Side-chain swaps in an antibody Fv against a phage head-tail connector protein

The target was the phage gp6-like head-tail connector protein.

Target sequence: MQIFLDEVKQQCRVDHDDEDELLQIQLESAKSTIAELTNRILFETMPENPPDNALEITADLKLAVLMLTAYLYENRSGWNEANNSPNFAIPPTVEAIIMRYRYITL

Starting Fv, with VH and VL each numbered sequentially: VH: QVQLQESGPGLVKPSETLSLTCTVSGFSLKDYLVHWVRQAPGKGLEWLGVILTFDSALYNTPFTSRLTISVDTSKNQFSLKLSSVTAADTAVYYCARADGIALDHWGQGTLVTVSS VL: EIVLTQSPDFQSVTPKEKVTITCRASQSVYNFFHWYQQKPDQSPKLLIKHASTLESGIPSRFSGSGSGTDFTLTINSLEAEDAATYYCQQIWSLPYTFGQGTKLEIK

The predicted pose of the binder on its target:
């Protein structure tokens, strides 16, 4: 399923267009973070021949993406420092949702 | 037309298992989450859990040992089982759909009374 | 667990008055916060989502405001049909929680 910029704005309580580029970057950063943490490739629509680690964005993953985007937006000045910390953490609810989707390679 | 309807036995004896179903229609199970919420008579709303789109659920903390929620996508049915019930589990039980985040459609609710 | 505390618990109100109900969260829930209305013997009904967005089909006399920890539901000219119990909800942190409710009755 797709995640639209207007939905991001609703979650971040943004009622203007002045930060559209920043919000789009934060949305892509949230998707990339979830992909990295799960060892998955995220798809809004599953391709015809998906890789073994493909993951379709469904309602629960959409919630996780939106929550993480709101988190990044509210903490946008300090986010890079958090990402480089040895104790980097995402919101606990996001972790609870995504932990089930981890792709494990042997 | 979005519809959710709870069904179950109405009366359950203490120490037994309460079993409910929620039959849904009018929306894709990939695009919406279904939550369970209950309300004791004269009391407030209590969130019980949510079924994630694939194979797992998240539960309210006091229920993690007694509560199982699941889905049968071929039947558009969600199930709730609560084991070892007491009088404190007497409530109206609701299933509700989330449009991602907010519970925008609720079932009618079904009263379950736990009584000897 | 995030506790939502509503105020007041109960209010007896006169039609056409402005009514304000508050909800305070024990920690920030950002805007993952909603208001529901429950009339006697009915299921809850979504009024306001994301703290301030009016749900489709809800009269414009209802409005919501706030973010983070302090939220307000306003009814800007009470109608008799608005006699109900009002609940706030957060879905930022598990377990998801509701406020204890605010019951409005008509004088």
């Amino acid at each position: 399923m797709q995640i639209f910029l207007d939905e991001v704005k609703q979650q971040c309580r943004v009622d203007h267009d002045d930060e559209d580029e920043l919000l789009q970057i934060q949305l892509e950063s949230a998707k990339s973070t979830i992909a990295e943490l799960t060892n998955r490739i995220l798809f809004e629509t599953m391709p015809e021949n998906p890789p073994d680690n493909a993951l379709e964005i469904t309602a629960d993953l959409k919630l996780a993406v939106l929550m993480l985007t709101a988190y990044l937006y509210e903490n946008r000045s300090g986010w890079n420092e958090a990402n480089n910390s040895p104790n980097f953490a995402i919101p606990p609810t996001v972790e609870a949702i995504i932990m089930r989707y981890r792709y494990i390679t042997l | 037309q979005v519809q959710l309807q709870e069904s179950g036995p109405g009366l359950v004896k203490p120490s037994e298992t309460l079993s409910l179903t929620c039959t849904v229609s009018g929306f894709s199970l990939k695009d919406y989450l279904v939550h369970w919420v209950r309300q004791a008579p004269g009391k407030g709303l209590e969130w019980l859990g949510v079924i994630l789109t694939f194979d797992s659920a998240l539960y309210n903390t006091p229920f993690t040992s007694r509560l199982t929620i699941s889905v049968d996508t071929s039947k558009n049915q969600f199930s709730l089982k609560l084991s070892s019930v007491t009088a404190a589990d007497t409530a109206v039980y609701y299933c509700a759909r989330a449009d991602g985040i907010a519970l925008d459609h609720w079932g009618q609710g079904t009263l379950v009374t736990v009584s000897s | 667990e995030i506790v939502l505390t509503q105020s007041p618990d109960f209010q007896s109100v006169t039609p056409k008055e402005k009514v304000t109900i508050t909800c305070r969260a024990s920690q920030s829930v950002y805007n993952f916060f909603h208001w529901y209305q429950q009339k006697p013997d009915q299921s809850p009904k979504l009024l306001i989502k994301h703290a301030s967005t009016l749900e489709s089909g809800i009269p414009s006399r209802f409005s919501g405001s706030g973010s983070g920890t302090d939220f307000t539901l306003t009814i800007n000219s009470l109608e008799a049909e608005d006699a109900a119990t009002y609940y706030c909800q957060q879905i930022w942190s598990l377990p998801y929680t509701f406020g204890q409710g605010t019951k409005l009755e008509i004088k």

All structures and binding effects described here came from computation, and none was measured.

The first step was VH Thr53His, in CDR-H2. The threonine lay against target Thr58 and hydrogen-bonded to target Asp60 through both side chain and backbone. With this swap, binding was predicted to be comparable, so the starting Fv remained the template, the best design so far. Histidine rested on both target residues and kept the backbone bond, and its added packing may have offset the lost side-chain bond.

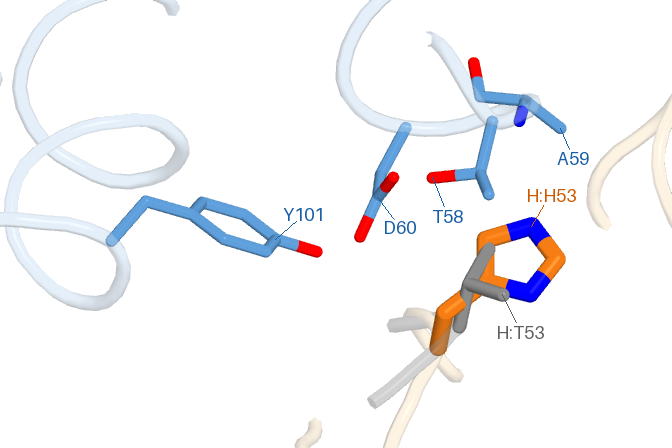
VH Thr53His beside target Thr58, Ala59, Asp60 and Tyr101, with the old side chain gray, the new one orange and the target's residues blue. In every panel, a dashed line is a polar contact in that particular model; the discussion ignores those that don't recur across predictions.

The second step, VH Phe54Asn, replaced a CDR-H2 ring that leaned on target Tyr101. In brief, predicted binding was far better, and this variant became the template. Asparagine stayed against Tyr101, bonded to it through its own backbone, and formed a hydrogen bond to the backbone of target Arg100. VH Ala57 and Leu58 also engaged Arg100 as VH Ser56 left it, and VL Ser93 gained a backbone bond to target Thr93. A small amide probably suited this site because it could satisfy polar groups that a phenyl ring could only cover.

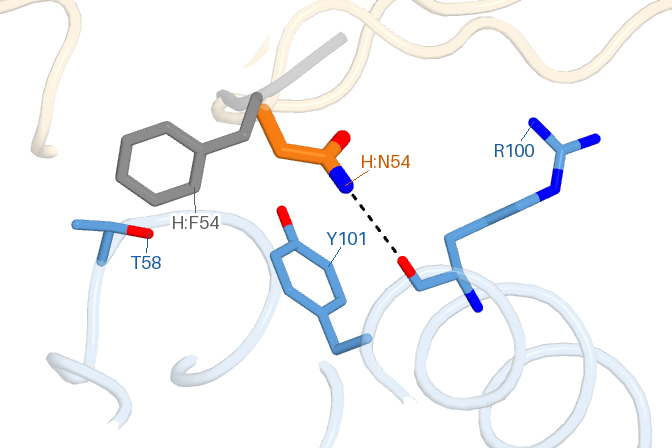
VH Phe54Asn beside target Thr58, Arg100 and Tyr101.

The third step combined VH Leu33Tyr, VL Tyr30His and VL Asn31Ser. In the template, the leucine touched target Ala59 and Asp60, the tyrosine target Tyr71, and the asparagine target Arg13. With all three in place, expected affinity fell sharply, and the template was kept. The variant could not be placed reliably on the target, so its contacts were unknown. Crowding by the larger ring at VH 33 was one possible cause, but no swap was tested alone.

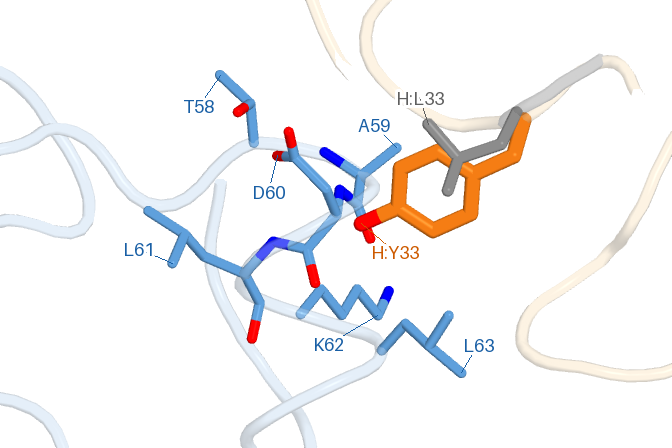
VH Leu33Tyr, laid onto the template's pose, near target Ala59, Asp60 and Leu63.

The fourth step made VH Leu52His, VL Asn31Asp and VL Trp92Leu. The leucine lay against target Asp60 and Arg100, and the asparagine against target Arg13. The tryptophan covered target Tyr71, Pro91 and Pro92 while its backbone bonded to target Thr93. This set was predicted to hurt binding badly and was dropped. No dependable pose emerged. Shrinking the broad indole or making VH 52 polar could each have cost packing, though their effects could not be separated.

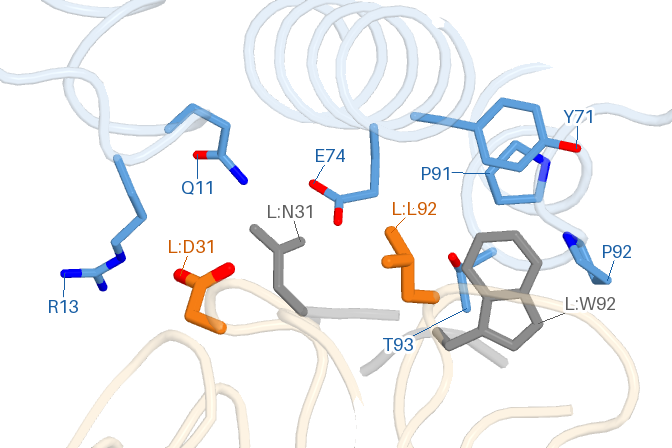
VL Trp92Leu and Asn31Asp with target Arg13, Tyr71, Pro91, Pro92 and Thr93.

The fifth step brought together VH Thr53Asn, VH Ala98Gln and VL Asn31Ser. The threonine by then hydrogen-bonded to target Thr58, Asp60 and Tyr101, the alanine had no lasting contact, and the asparagine rested on target Arg13. Checked in silico, the combination looked like an upgrade, and all three swaps entered the template. VH Asn53 bonded to the backbone of target Ala59 and Asp60, VH Gln98 reached target Leu63, and VL Ser31 bonded to target Arg13 and Glu74. Elsewhere, VH Ser56 gained a bond to target Arg100, VL His50 bonded to the backbone of target Gln11, and VL Ile91 met target Met67. Better-matched polar groups plausibly contributed, but the credit belonged to the set.

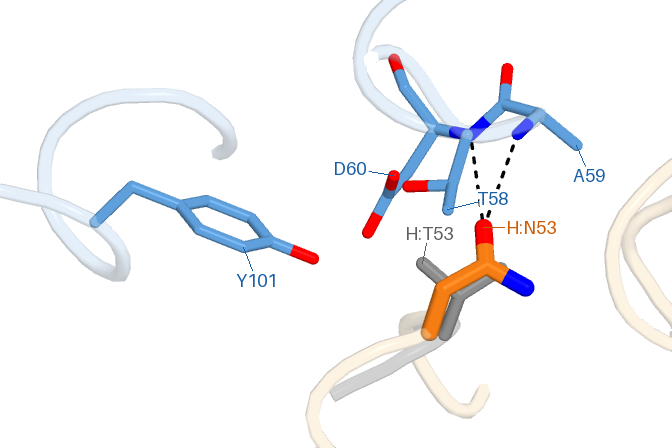
VH Thr53Asn beside target Thr58, Ala59, Asp60 and Tyr101.

The sixth step was VH Ile101Phe, in CDR-H3, where isoleucine touched target Gln11 and Leu63. With this swap, modelled binding was comparable, and the template stood. The ring kept both contacts and extended to target Leu66, Met67 and Ala70. However, VH Gln98 left Leu63, and VH Lys30 lost its backbone bond to target Ala59. This largely nonpolar helical face seemed to accept a bigger group, at the price of contacts elsewhere.

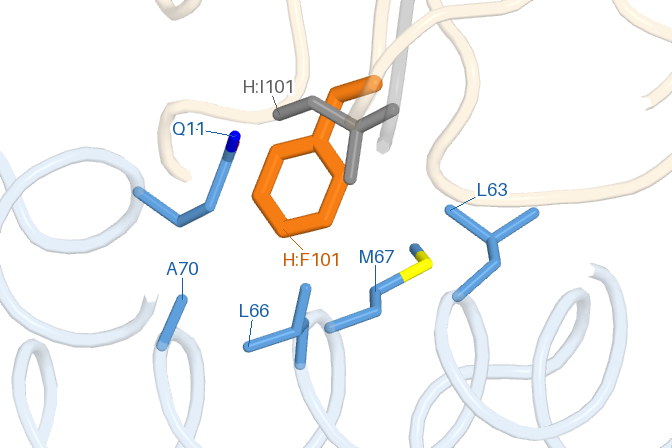
VH Ile101Phe with target Gln11, Leu63, Leu66, Met67 and Ala70.

The seventh step joined VH Asp31Trp, VH Tyr32Leu and VL Tyr30Thr. The aspartate touched target Met1, VH Tyr32 grazed target Ala59, and VL Tyr30 lay on target Tyr71. In a word, the prediction was worse, and the swaps were discarded. Tryptophan added a contact with target Thr58 and leucine remained marginal, while threonine only brushed Tyr71 and VL Ser31 lost its bond to target Glu74. A looser fit of CDR-L1 may have contributed, although the VH swaps could not be excluded.

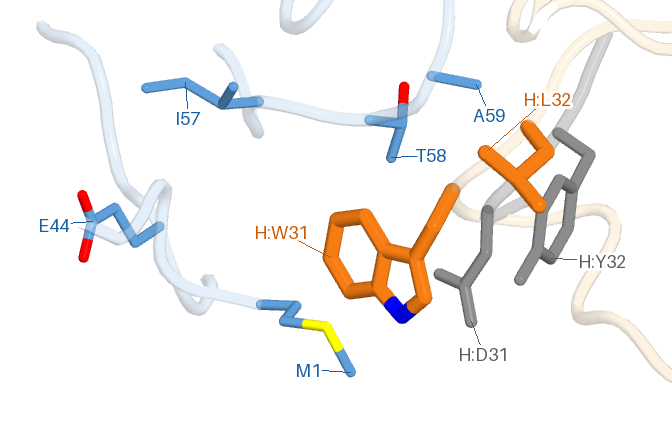
VH Asp31Trp and Tyr32Leu near target Met1, Thr58 and Ala59.

The eighth step, VH Gly100Ile, added a side chain where CDR-H3 had only skimmed target Leu63 and Leu66. After this swap, predicted affinity stayed about level, and the template was unchanged. Isoleucine settled against target Gln11 and Leu66, but VH Gln98 lost touch with Leu63, suggesting that one patch of packing had been traded for another.

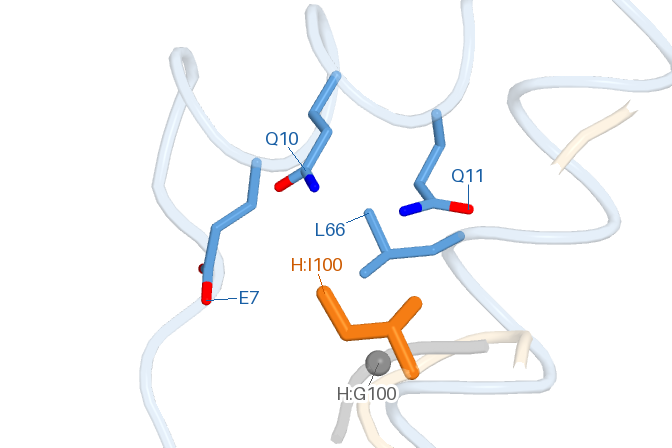
VH Gly100Ile near target Glu7, Gln10, Gln11 and Leu66.

The ninth step was VH Leu29Ile, at a CDR-H1 position with no persistent target contact. It made little difference to computed binding and was not retained. Isoleucine likewise stayed clear of the target, which probably explained the tolerance, although neighbouring VH Lys30 lost its backbone bond to target Ala59.

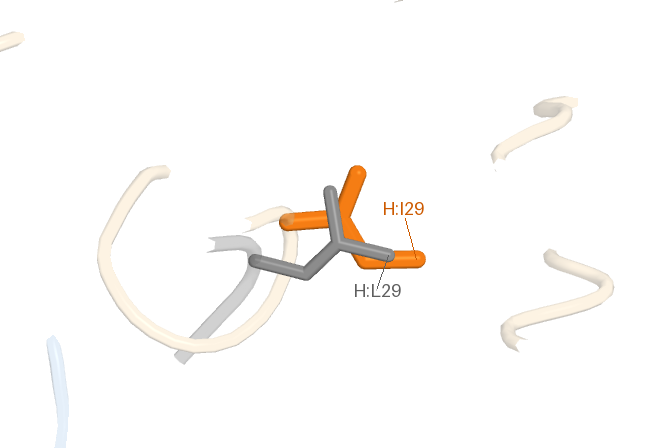
VH Leu29Ile, with no target residue near enough to be drawn.

The tenth step, VH Gln98Leu, changed a CDR-H3 residue that rested on target Leu63. In silico it looked like a wash, and glutamine stayed. Leucine made the same contact, while VL Tyr96 gained one with target Thr93 and the bond between VH Lys30 and target Ala59 dropped out. The amide at VH 98 therefore appeared dispensable, as would be reasonable opposite a hydrocarbon side chain.

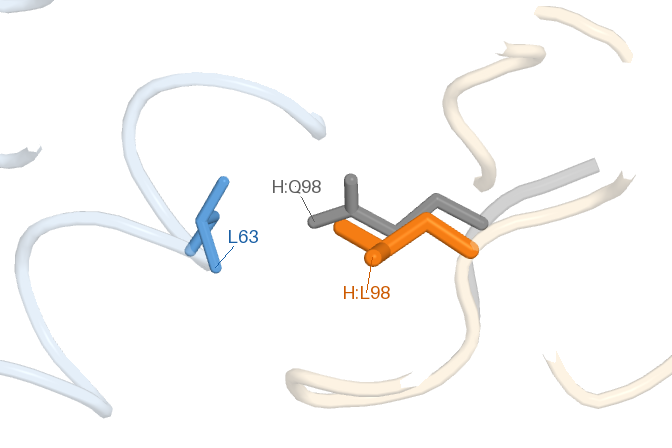
VH Gln98Leu beside target Leu63.

The eleventh step combined VH Lys30Met, VH Leu33Phe and VL Ser52Gln. The lysine shared a backbone hydrogen bond with target Ala59, the leucine sat against target Ala59 and Asp60, and the serine scarcely reached target Arg13. With these swaps, binding was predicted to be far poorer, and the template was kept. There was no trustworthy pose to inspect. Both sets that put a ring at VH 33 had fared badly, hinting at limited room there, but each had carried other swaps.

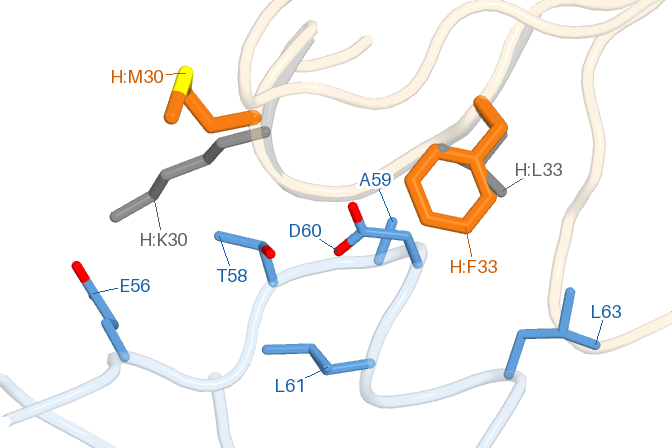
VH Leu33Phe and Lys30Met, laid onto the template's pose, near target Glu56, Ala59, Asp60 and Leu63.

The twelfth step was VL Tyr30Val, at the CDR-L1 ring lying on target Tyr71. In a word, the computed effect was neutral, and tyrosine was retained. Valine still reached Tyr71, so a smaller nonpolar group seemed sufficient. VL His50 stopped packing against target Gln11, and VL Ser31 lost its bond to target Glu74, suggesting that loss of this bond alone did not account for the seventh step.

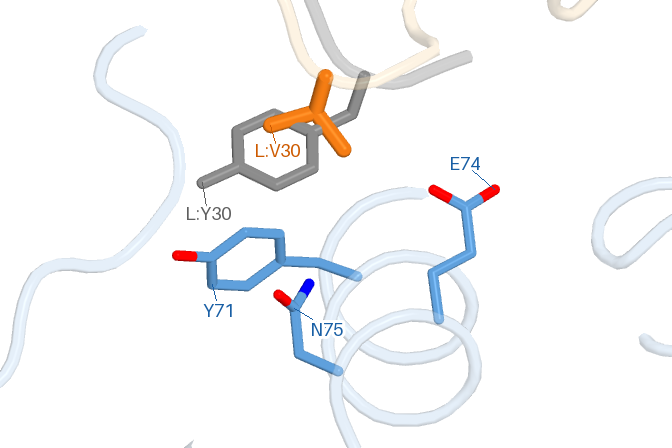
VL Tyr30Val beside target Tyr71, Glu74 and Asn75.

The thirteenth step made VH Leu52His, VH Asn54Trp and VL Phe32Val. The leucine touched target Asp60, Ile97 and Arg100, the asparagine bonded to target Arg100 and Tyr101, and the phenylalanine covered target Met67, Ala70 and Tyr71. Under these swaps, expected affinity decreased steeply, and none was carried forward. The complex was too uncertain to yield contacts. Three well-engaged side chains had changed in size or polarity at once, and any of them might have been responsible.

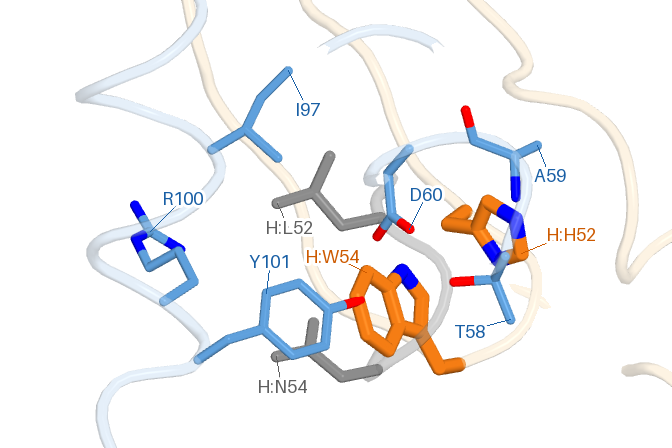
VH Asn54Trp and Leu52His, laid onto the template's pose, near target Asp60, Ile97, Arg100 and Tyr101.

The fourteenth step comprised VH Asn53Tyr, VH Ser56Trp and VL Ser31Tyr. The asparagine bonded to the backbone of target Ala59 and Asp60, the VH serine to target Arg100, and the VL serine to target Arg13 and Glu74. This set was predicted to hurt binding and was left aside. VH Tyr53 rested on target Thr58, VH Trp56 on target Arg100 and Tyr101, and VL Tyr31 on Arg13 and Glu74. The side-chain hydrogen bonds were gone at all three sites, and VH Leu52 lost target Ile97 and Arg100. Aromatic bulk was apparently a poor substitute for these small polar groups, taken together.

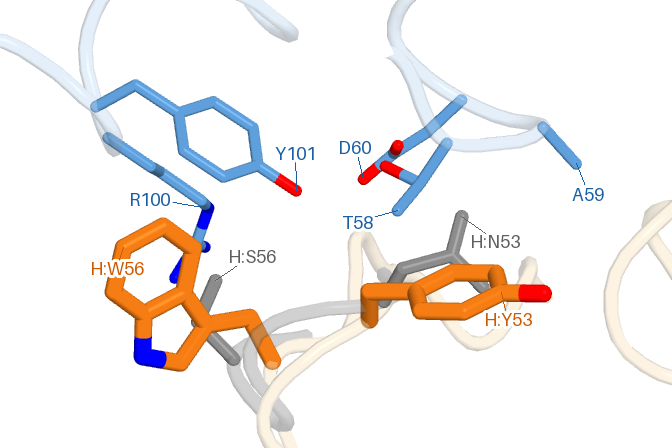
VH Asn53Tyr and Ser56Trp with target Thr58, Asp60, Arg100 and Tyr101.

The fifteenth step, VH Leu52Ile, altered the side chain lying among target Asp60, Ile97 and Arg100. Checked in silico, it looked like a large downgrade, and leucine stayed. Isoleucine kept Asp60 and Arg100 but missed Ile97. VH Leu58 also came off target Ala96, and VL Leu94 off target Thr93, which VL Tyr96 now touched. Branching nearer the backbone may have spoiled the fit along this target helix, although such modest contact changes did not fully explain the size of the effect.

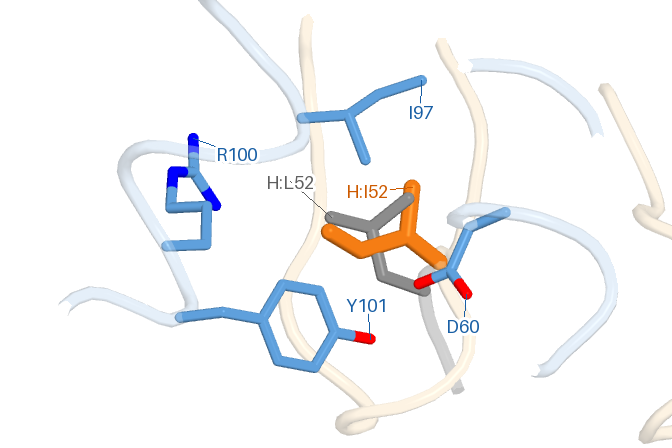
VH Leu52Ile among target Asp60, Ile97, Arg100 and Tyr101.

The sixteenth step was VH Asn54Val, at the amide that bonded to the backbone of target Arg100 and lay against target Tyr101. With this swap, modelled binding was poorer, and the template was kept. Valine made no lasting target contact, VH Leu52 lost target Ile97, and VH Lys30 and Asn53 lost their bonds to target Ala59. Like the original phenylalanine, valine could offer no side-chain hydrogen bond, supporting the inference that asparagine helped seat the loop.

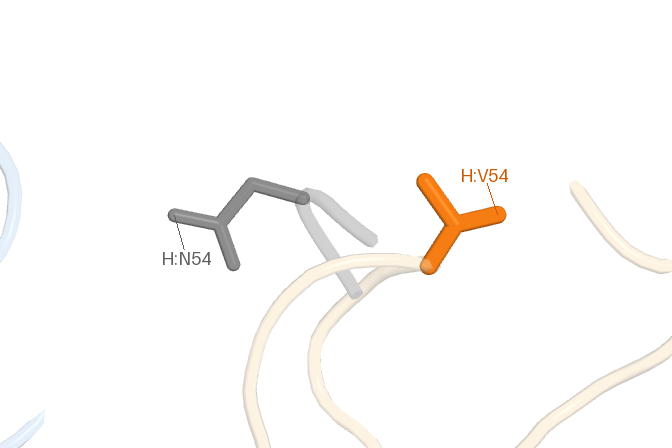
VH Asn54Val, with the template laid onto the variant's pose and no target residue near enough to be drawn.

The best design overall was the template from the fifth step, carrying VH Thr53Asn, Phe54Asn and Ala98Gln together with VL Asn31Ser. It was predicted to bind far better than the starting Fv, and its interface was modelled with confidence.

Final Fv: VH: QVQLQESGPGLVKPSETLSLTCTVSGFSLKDYLVHWVRQAPGKGLEWLGVILNNDSALYNTPFTSRLTISVDTSKNQFSLKLSSVTAADTAVYYCARQDGIALDHWGQGTLVTVSS VL: EIVLTQSPDFQSVTPKEKVTITCRASQSVYSFFHWYQQKPDQSPKLLIKHASTLESGIPSRFSGSGSGTDFTLTINSLEAEDAATYYCQQIWSLPYTFGQGTKLEIK

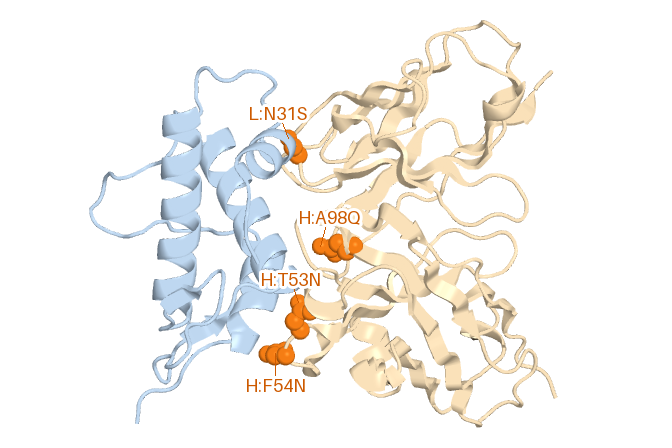
The final complex, with the target pale blue, the binder pale orange and the side chains that differ from the start as orange spheres.

Overall, the predictions favored a closely fitted CDR-H2. The clearest preferences were asparagine at VH 54, bonding to target Arg100 and Tyr101, and leucine at VH 52, reaching target Ile97. Small polar residues also appeared suitable at VH 53 opposite target Ala59 and Asp60, at VH 56 opposite Arg100, and at VL 31 opposite target Arg13 and Glu74, though that evidence came from combined swaps. VH Leu33 against target Ala59, and the rings of VL Phe32 and Trp92 around target Tyr71, supplied packing and were replaced only within sets that fared much worse. VH 98, 100 and 101 and VL 30 accepted alternative nonpolar side chains without predicted gain, even where contact was added. The predictions argued against isoleucine at VH 52 and hydrophobic groups at VH 54 and, less certainly, against histidine at VH 52, rings at VH 33, and bulky aromatics in place of the small hydrogen-bonding residues.